The target is the transcription termination/antitermination protein NusG from Bacillales.

Target sequence: MMNWYALYVETGYEERVAKFLSDKFSSHQLRAVVPKRRLPERKQGLITHPLKIMFPGYLLIQTNMDTKTYYDIKETPRTFRLVNNNKQIRQQSDGLLQVSEIEEAEIRPILKMLDTDGVLGYSTVMITDSKITVKKGPLAGKEGIIKKVDRRKKRAKIVIDFLGDERMIDVGIEILE

Starting binder: HLLRPIEFDQVIGEVYNEYKPYLNDKQFERFKRHVQSVDENIGEEEKRRLLRDELERILRDSQ

Computed backbone of the complex, before any changes:
């Protein structure tokens, strides 16, 4: 059964670990996703649109977790551990694996906001009488998770549940006047 | 003191970042194997002590 897991790695190595895993496993065996968000930044008078890691130190893995796969993942350079919440421990004939799958209710909303490259892109928003309406983009239909909009910086703060914690995350927006 | 899933990760990250400037790749892998051996059901301060003690030991062994 193909389930989702979180892998904790040295911050800054998320993409390298994902690449290592993608080179080691076929796409049918394992899929690695590094969630990212695009943000507008002003740098020396120039506006750029860099990608930032959505959850620093983490990447997502979809696989059929068995003993060999579990240890192969843990051997990956710059990798600390597979996230374990003590609620789900996969059984093996000679012991328990120290890993927990991410609940569907938690992972599905995250994946729906990401494109095929794992990026949460810009949403087009309209602000009328202090109401925020998303006209287009990954936040469409998800206005309830938007906590703040910064018109000047063209960013929205959204709330995402990840690994049992509420995370406040900045994401890029385009504002319709 | 049972930690939520990410609290152990936070302890690992905090302790590691303190020592990161002094570690090479082999020392990282040694620390990583120690992290993977730590009992996740012990308290936060015990986890910090075990991780910090191993990093201090790693640095002593390299001198």
């Amino acid at each position: 059964m193909m389930n989702w897991y979180a892998l904790y790695v040295e911050t800054g190595y998320e993409e390298r670990v994902a690449k290592f895993l993608s080179d080691k496993f076929s796409s049918h065996q394992l899929r690695a996703v590094v969630p990212k968000r695009r943000l507008p930044e002003r740098k020396q008078g120039l506006i750029t649109h860099p990608l930032k890691i959505m959850f620093p130190g983490y990447l997502l893995i979809q696989t059929n977790m068995d003993t060999k796969t579990y240890y192969d993942i843990k051997e990956t350079p710059r990798t600390f551990r597979l996230v374990n919440n003590n609620k789900q421990i996969r059984q093996q004939s000679d012991g328990l694996l120290q890993v927990s799958e991410i609940e569907e209710a938690e992972i599905r909303p995250i994946l729906k906001m990401l494109d095929t490259d794992g990026v949460l892109g810009y949403s087009t928003v309209m602000i009328t009488d202090s109401k925020i309406t998303v006209k287009k983009g990954p936040l469409a239909g998800k206005e309830g998770i938007i906590k703040k909009v910064d018109r000047r910086k063209k960013r929205a703060k959204i709330v995402i549940d990840f690994l049992g914690d509420e995370r406040m995350i900045d994401v890029g927006i385009e504002i319709l006047e | 003191h049972l930690l939520r899933p990410i609290e152990f990760d936070q302890v690992i990250g905090e302790v590691y970042n303190e020592y990161k400037p002094y570690l090479n790749d082999k020392q990282f892998e040694r620390f990583k194997r120690h992290v993977q051996s730590v009992d996740e059901n012990i308290g936060e301060e015990e986890k910090r002590r075990l991780l910090r003690d191993e990093l201090e030991r790693i640095l002593r062994d390299s001198q």

All structures and binding effects here are model predictions, and experiments might show otherwise.

The first trial puts serine in place of the binder's Arg4, which forms a salt bridge with target Asp165, and aspartate in place of Asn41, which grazes target Asn86. Predicted binding drops, so the starting binder remains the working design. Neither new residue keeps a steady contact, and the lost charge pair may contribute.

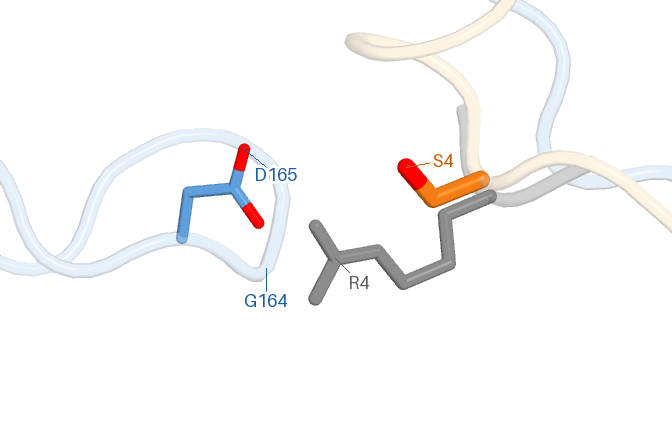
Serine in place of Arg4 near target Gly164 and Asp165, with the old side chain gray, the new one orange and target residues blue. In every panel, a dashed line is a polar contact in that particular model; the text follows the consensus of the predictions, so the two can differ.

Next come asparagine in place of Lys32 and glutamate in place of Gln36, both in the binder's second helix. Lys32 hydrogen-bonds to the target backbone from Lys74 to Thr76, and Gln36 to that of Lys74 and Phe80. The variant is predicted to underperform the working design badly, and has no reliable bound structure. Glutamate cannot donate hydrogen bonds as glutamine does, which may matter.

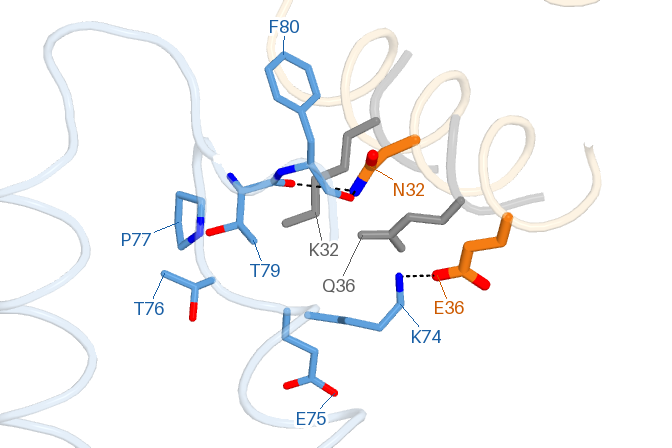
Asparagine in place of Lys32 and glutamate in place of Gln36, by target Lys74 to Pro77, Thr79 and Phe80.

The third trial puts phenylalanine in place of Ile6, threonine in place of Tyr16, isoleucine in place of Lys32 and histidine in place of Glu40. Ile6 rests on target Tyr58, Leu163 and Asp165, Tyr16 on target Glu10 and Phe80, and Glu40 pairs with target Arg81. These mutations leave a much weaker predicted binder, with an uncertain placement. Too many contacts are disturbed to blame any one.

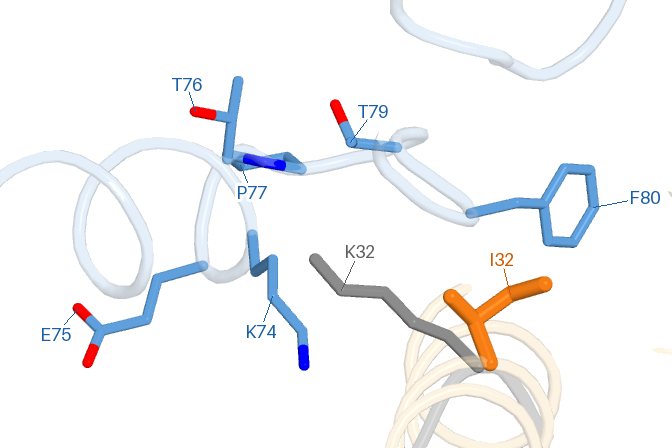
Isoleucine in place of Lys32, overlaid on the earlier pose near target Lys74 to Pro77, Thr79 and Phe80.

Tyrosine is then tried in place of both Phe8, which leans on target Arg81, and Phe28, which lies against target Glu10, Arg78 and Phe80. The change seems to hurt modelled binding severely, and no dependable complex emerges. Each ring gains only a hydroxyl, so one site may lack room or a partner for it.

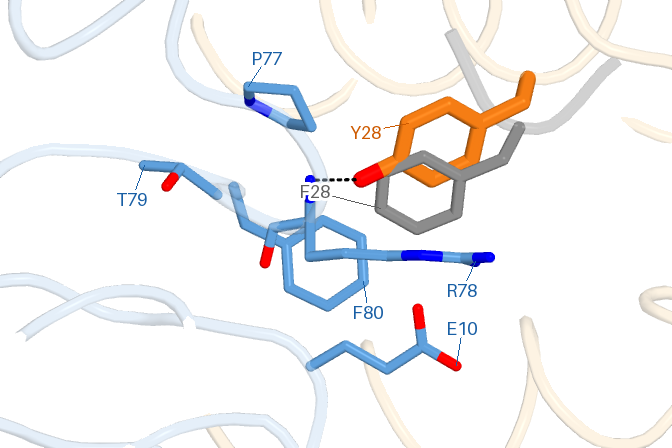
Tyrosine in place of Phe28, among target Glu10 and Pro77 to Phe80.

The fifth trial combines valine in place of Phe8, isoleucine in place of Phe28, serine in place of Glu29 and arginine in place of Gln36. Of these, Glu29 only brushes target Pro77 and Arg78. If these mutations are made, binding is likely to be far poorer. The pose is unresolved, perhaps because branched side chains cannot cover the surface that the rings did.

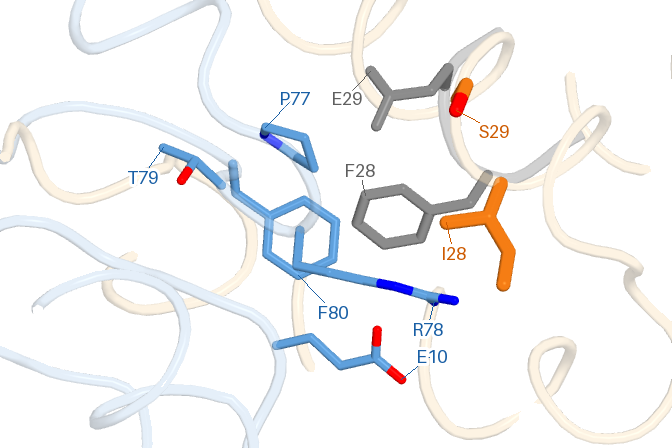
Isoleucine in place of Phe28 and serine in place of Glu29, overlaid on the earlier pose by target Glu10 and Pro77 to Phe80.

Histidine in place of Lys20, the salt-bridge partner of target Glu10, comes with phenylalanine in place of Gln36, which bonds to the target backbone. Predicted binding drops steeply, and the binder cannot be placed with confidence. Histidine is mostly uncharged and phenylalanine has no polar group, so both interactions are probably forfeited.

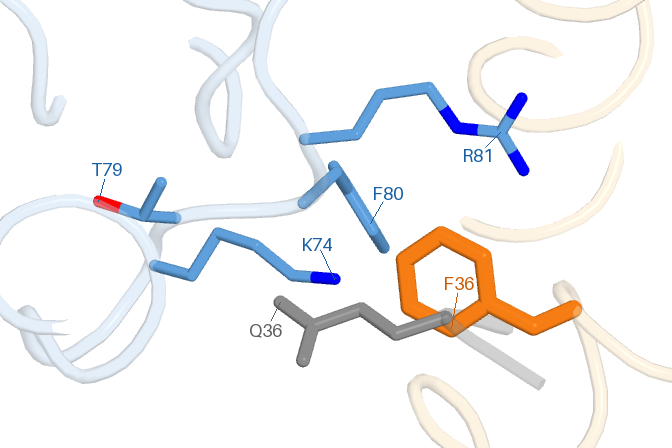
Phenylalanine in place of Gln36, near target Lys74 and Thr79 to Arg81.

The seventh trial has leucine in place of Ile6, beside target Leu163, and lysine in place of Tyr16, which hydrogen-bonds to target Glu10. The variant computes as far inferior to the working design and finds no settled position. Lysine could pair with Glu10, but would probably be a poor substitute for a ring against target Phe80.

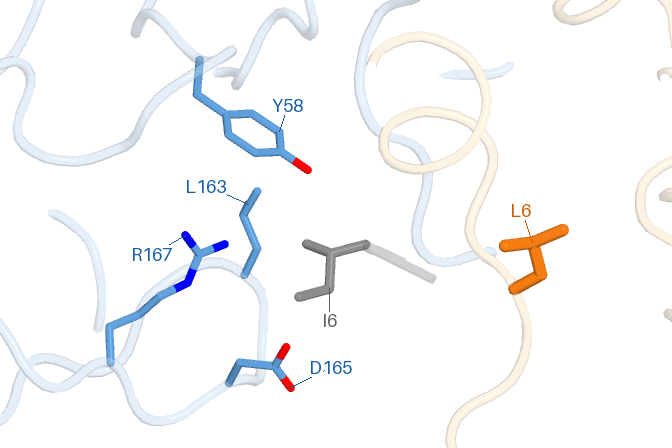
Leucine in place of Ile6, overlaid on the earlier pose by target Tyr58, Leu163, Asp165 and Arg167.

The binder's Asp9 hydrogen-bonds with target Tyr8 and Tyr58 and forms a salt bridge with target Arg81. Glutamate in place of Asp9 is tried with serine in place of Tyr16, glutamate in place of Gln36 and aspartate in place of Glu40. The result is a much weaker predicted binder with no trustworthy pose. Positions 9 and 40 keep their charge but change their reach, which may spoil their fit, though the other mutations could equally be responsible.

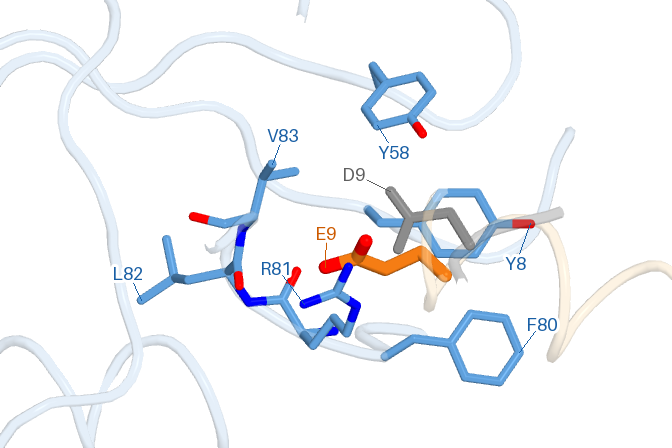
Glutamate in place of Asp9, overlaid on the earlier pose by target Tyr8, Tyr58 and Phe80 to Val83.

The ninth trial puts histidine in place of Arg4, valine in place of Ile12, and glutamate in place of both Lys20 and Phe28. Ile12 sits against target Tyr8 and Phe80, while Lys20 and Phe28 both meet target Glu10. The change seems to hurt greatly, and the model yields no credible complex. The new acids would plausibly repel Glu10.

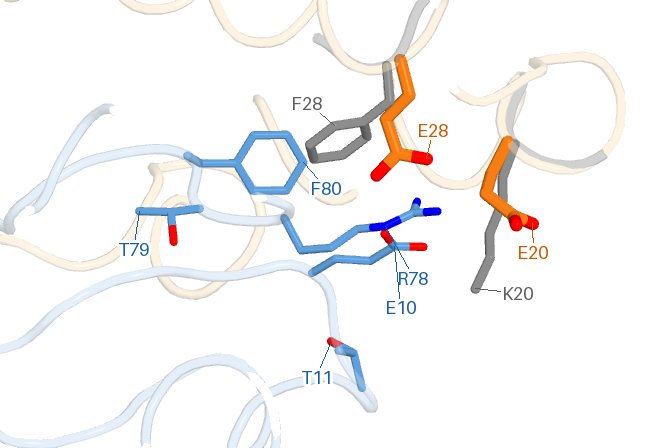
Glutamate in place of Phe28 and Lys20, overlaid on the earlier pose by target Glu10, Thr11 and Arg78 to Phe80.

Aspartate in place of Pro5, which touches target Asn85 from the start of the first helix, is paired with glutamine in place of Phe28. With these mutations, binding is likely to be poorer, and the starting binder is still the working design. Asp5 only skims the target. Gln28 hydrogen-bonds to target Arg78, which may partly offset the ring's lost packing on Glu10 and Phe80.

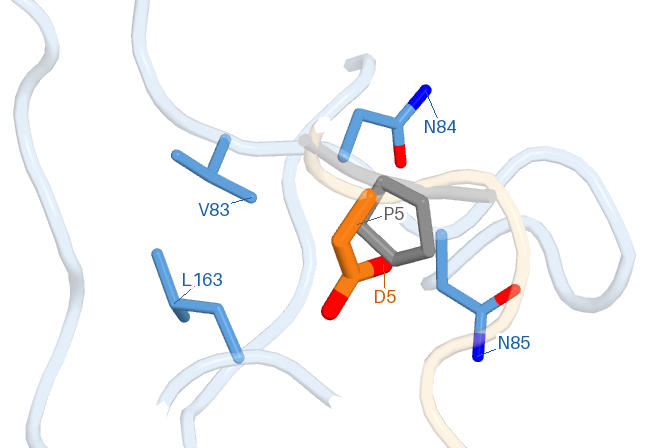
Aspartate in place of Pro5, near target Val83 to Asn85 and Leu163.

The eleventh trial puts alanine in place of Pro5, next to target Asn85, and asparagine in place of Asp9, the partner of target Tyr8, Tyr58 and Arg81. Predicted binding rises, and this becomes the working design. Asn9 keeps its bonds to the tyrosines and trades the salt bridge for a hydrogen bond to Arg81. Ala5 makes little contact, but the binder's Leu2 now settles on target Val83, Asn85 and Leu163. A neutral amide may be easier to bury than an acid, or losing proline may let the N-terminus adjust.

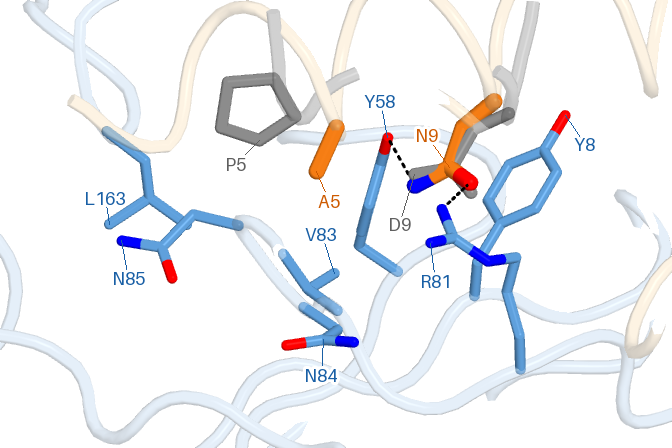
Asparagine in place of Asp9 and alanine in place of Pro5, among target Tyr8, Tyr58, Arg81, Val83 to Asn85 and Leu163.

Leucine in place of the lightly engaged Ala5 comes with serine in place of Lys32, which now bonds to target Lys74, Thr76 and Thr79. The variant is predicted to fall far short of the working design. Ser32 retains only a bond to the Thr79 backbone. Leu5 reaches target Asn85 and Leu163 while the binder's Leu2 loses Val83 and Leu163, suggesting that the larger residue displaces its neighbor.

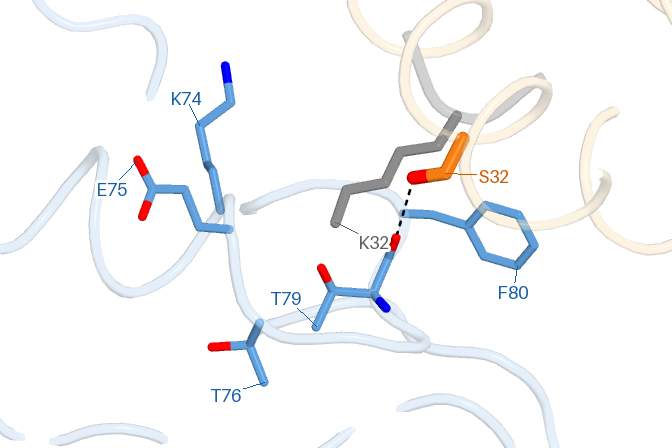
Serine in place of Lys32, near target Lys74 to Thr76, Thr79 and Phe80.

Next are tyrosine in place of Ile6, nestled among target Tyr58, Phe162, Leu163 and Asp165, and phenylalanine in place of Tyr16, the hydrogen-bond donor to target Glu10. They leave a much weaker predicted binder. Tyr6 lies against target Asp165 and Arg167, apparently too bulky for the hydrophobic site. Phe16 keeps its packing but loses the hydrogen bond.

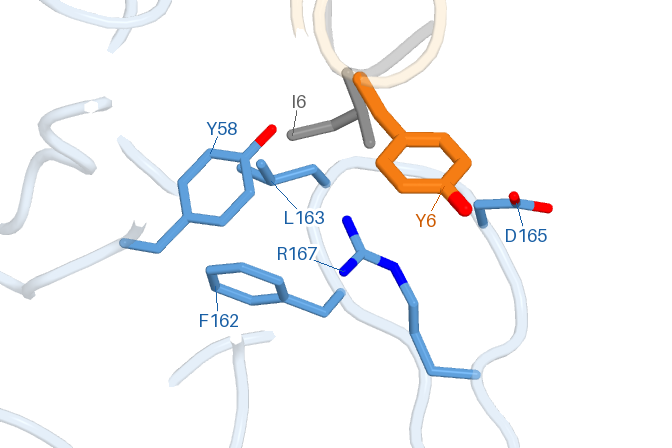
Tyrosine in place of Ile6, by target Tyr58, Phe162, Leu163, Asp165 and Arg167.

The fourteenth trial combines methionine in place of Leu3, tyrosine in place of Phe8, isoleucine in place of Val15 and alanine in place of Lys32. Leu3 touches target Gly164 and Asp165, Phe8 rests on target Arg81, Val15 has no steady contact, and Lys32 bonds around target Thr79. The change seems to help modelled binding, and all four mutations enter the working design. The binder's Tyr8 still rests on Arg81, Met3 and Ile15 make no lasting contact, and Ala32 gives up the lysine's bonds. Elsewhere, Arg4 regains target Asp165, Ala5 meets target Asn85 and Phe28 regains target Glu10, while Leu2 lets go. The contacts do not clearly explain the gain. They do suggest that Lys32 is dispensable, and that the fourth trial suffered mainly from tyrosine at position 28.

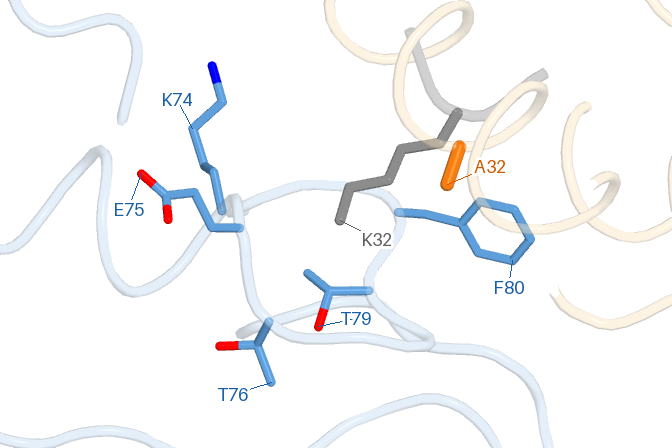
Alanine in place of Lys32, near target Lys74 to Thr76, Thr79 and Phe80.

Then come tyrosine in place of Asn9, tryptophan in place of Ile12, valine in place of Gly13 and phenylalanine in place of Ala32. The first three face target Tyr8, and Ala32 grazes target Thr79 and Phe80. If these mutations are made, binding is likely to be far poorer. No convincing complex forms, probably because the added bulk holds the helices off the target.

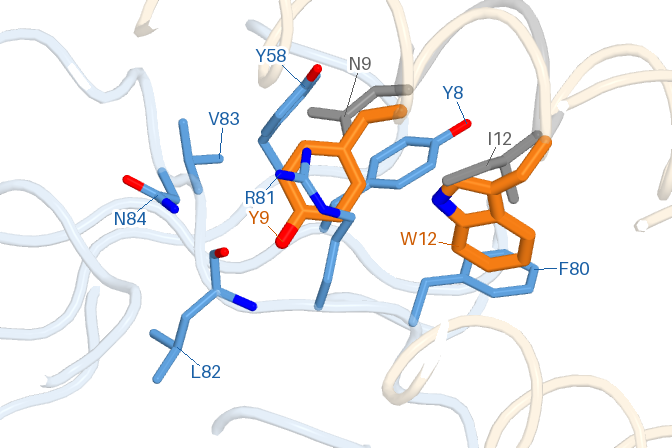
Tyrosine in place of Asn9 and tryptophan in place of Ile12, overlaid on the earlier pose by target Tyr8, Tyr58 and Phe80 to Asn84.

Glutamine in place of Ala5, against target Asn85, accompanies histidine in place of Arg33, which now bonds to the backbone of target Lys74 and Thr79. Predicted binding drops sharply. Gln5 hydrogen-bonds to target Arg81 and Asn84, but the binder's Glu40 loses its bond to Asn84, and His33 holds nothing steadily. The new bonds apparently do not repay those lost.

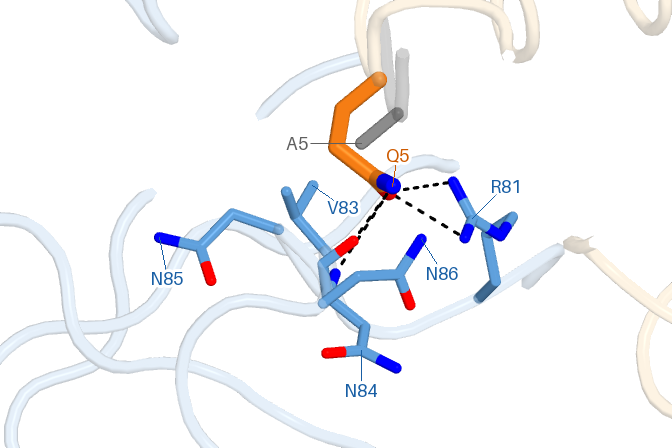
Glutamine in place of Ala5, near target Arg81 and Val83 to Asn86.

The seventeenth trial has valine in place of Ile12 and leucine in place of Phe28, both of which lie against target Phe80. The variant is predicted to do far worse than the working design, and its placement is unreliable. Both residues stay hydrophobic but shrink, which may leave gaps around Phe80.

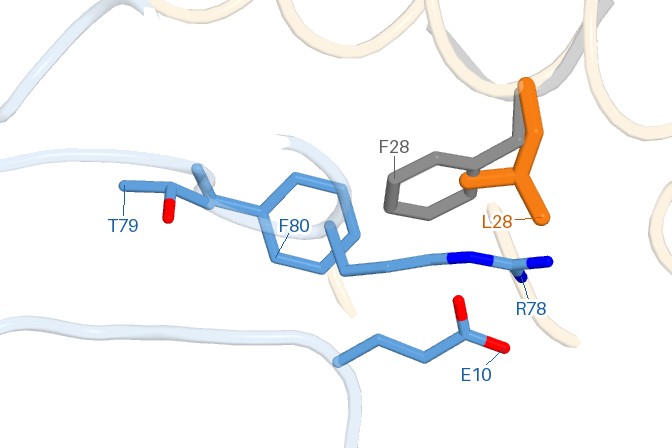
Leucine in place of Phe28, among target Glu10 and Arg78 to Phe80.

Phenylalanine in place of Ile6 and methionine in place of Ile12 are joined by serine in place of Asp25 and glutamine in place of Glu40. The isoleucines touch target Leu163 and Phe80 respectively, and the acids pair with target Arg78 and Arg81. The mutations leave a far weaker predicted binder without a well-defined pose. Lost charge pairing and altered packing are both plausible causes.

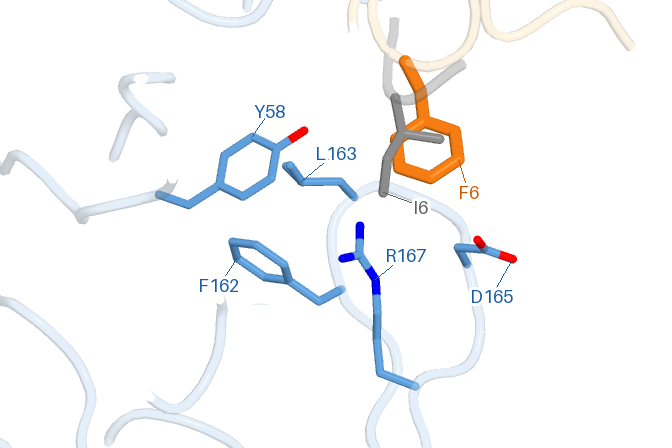
Phenylalanine in place of Ile6, by target Tyr58, Phe162, Leu163, Asp165 and Arg167.

The nineteenth trial puts leucine in place of Phe28, against target Phe80, and aspartate in place of Glu29, which now touches target Pro77 and bonds to the Arg78 backbone. The change seems to hurt modelled binding badly, leaving the complex uncertain. Leucine at 28 is shared with the seventeenth trial, which points to the missing ring, though the shorter acid may also count.

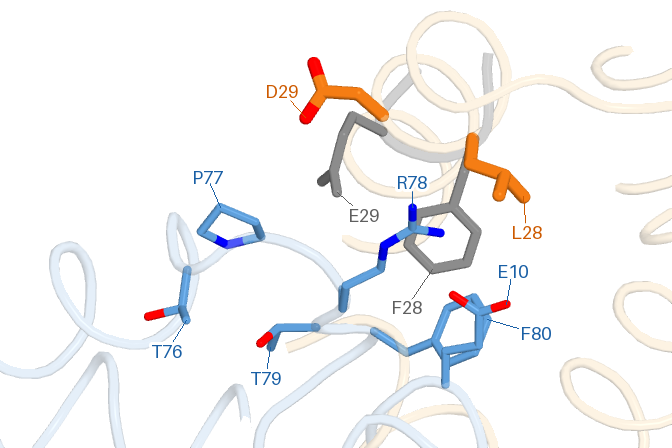
Leucine in place of Phe28 and aspartate in place of Glu29, overlaid on the earlier pose by target Glu10 and Thr76 to Phe80.

The best design is that of the fourteenth trial, with Met3, Ala5, Tyr8, Asn9, Ile15 and Ala32. It is predicted to bind far better than the starting binder, through a confidently modelled interface.

Final binder: HLMRAIEYNQVIGEIYNEYKPYLNDKQFERFARHVQSVDENIGEEEKRRLLRDELERILRDSQ

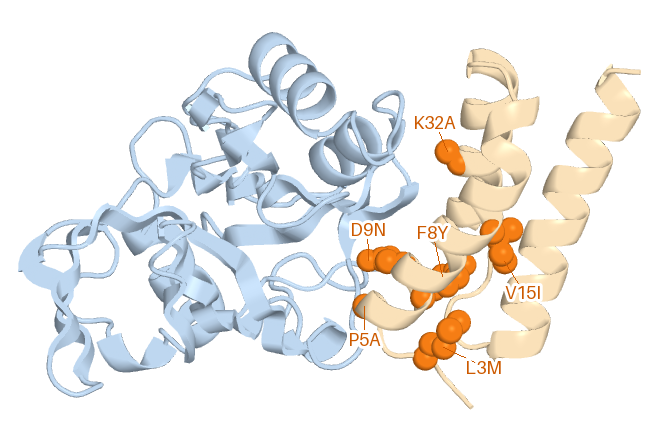
The final complex, with the target pale blue, the binder pale orange and side chains that differ from the start as orange spheres.

The predictions favor a close hydrophobic cover for target Phe80, supplied by the binder's Ile12, Tyr16, Phe28 and Phe31. Every variant that replaces Ile12, Tyr16 or Phe28 fares worse, although always alongside other mutations. They also favor isoleucine at binder position 6 against target Leu163, an aromatic ring at 8 against target Arg81, and asparagine at 9 for target Tyr8, Tyr58 and Arg81. Small alanines suit positions 5 and 32 in the combinations tried.

Around this core, the favored design matches charges: Arg4 to target Asp165, Lys20 to target Glu10, Asp25 to target Arg78 and Glu40 to target Arg81. Its Glu29, Arg33 and Gln36 hydrogen-bond to exposed target backbone between Lys74 and Phe80. The predictions argue against extra bulk at binder positions 5, 6, 9 and 12, acids facing target Glu10, and even modest changes to the ring at 28.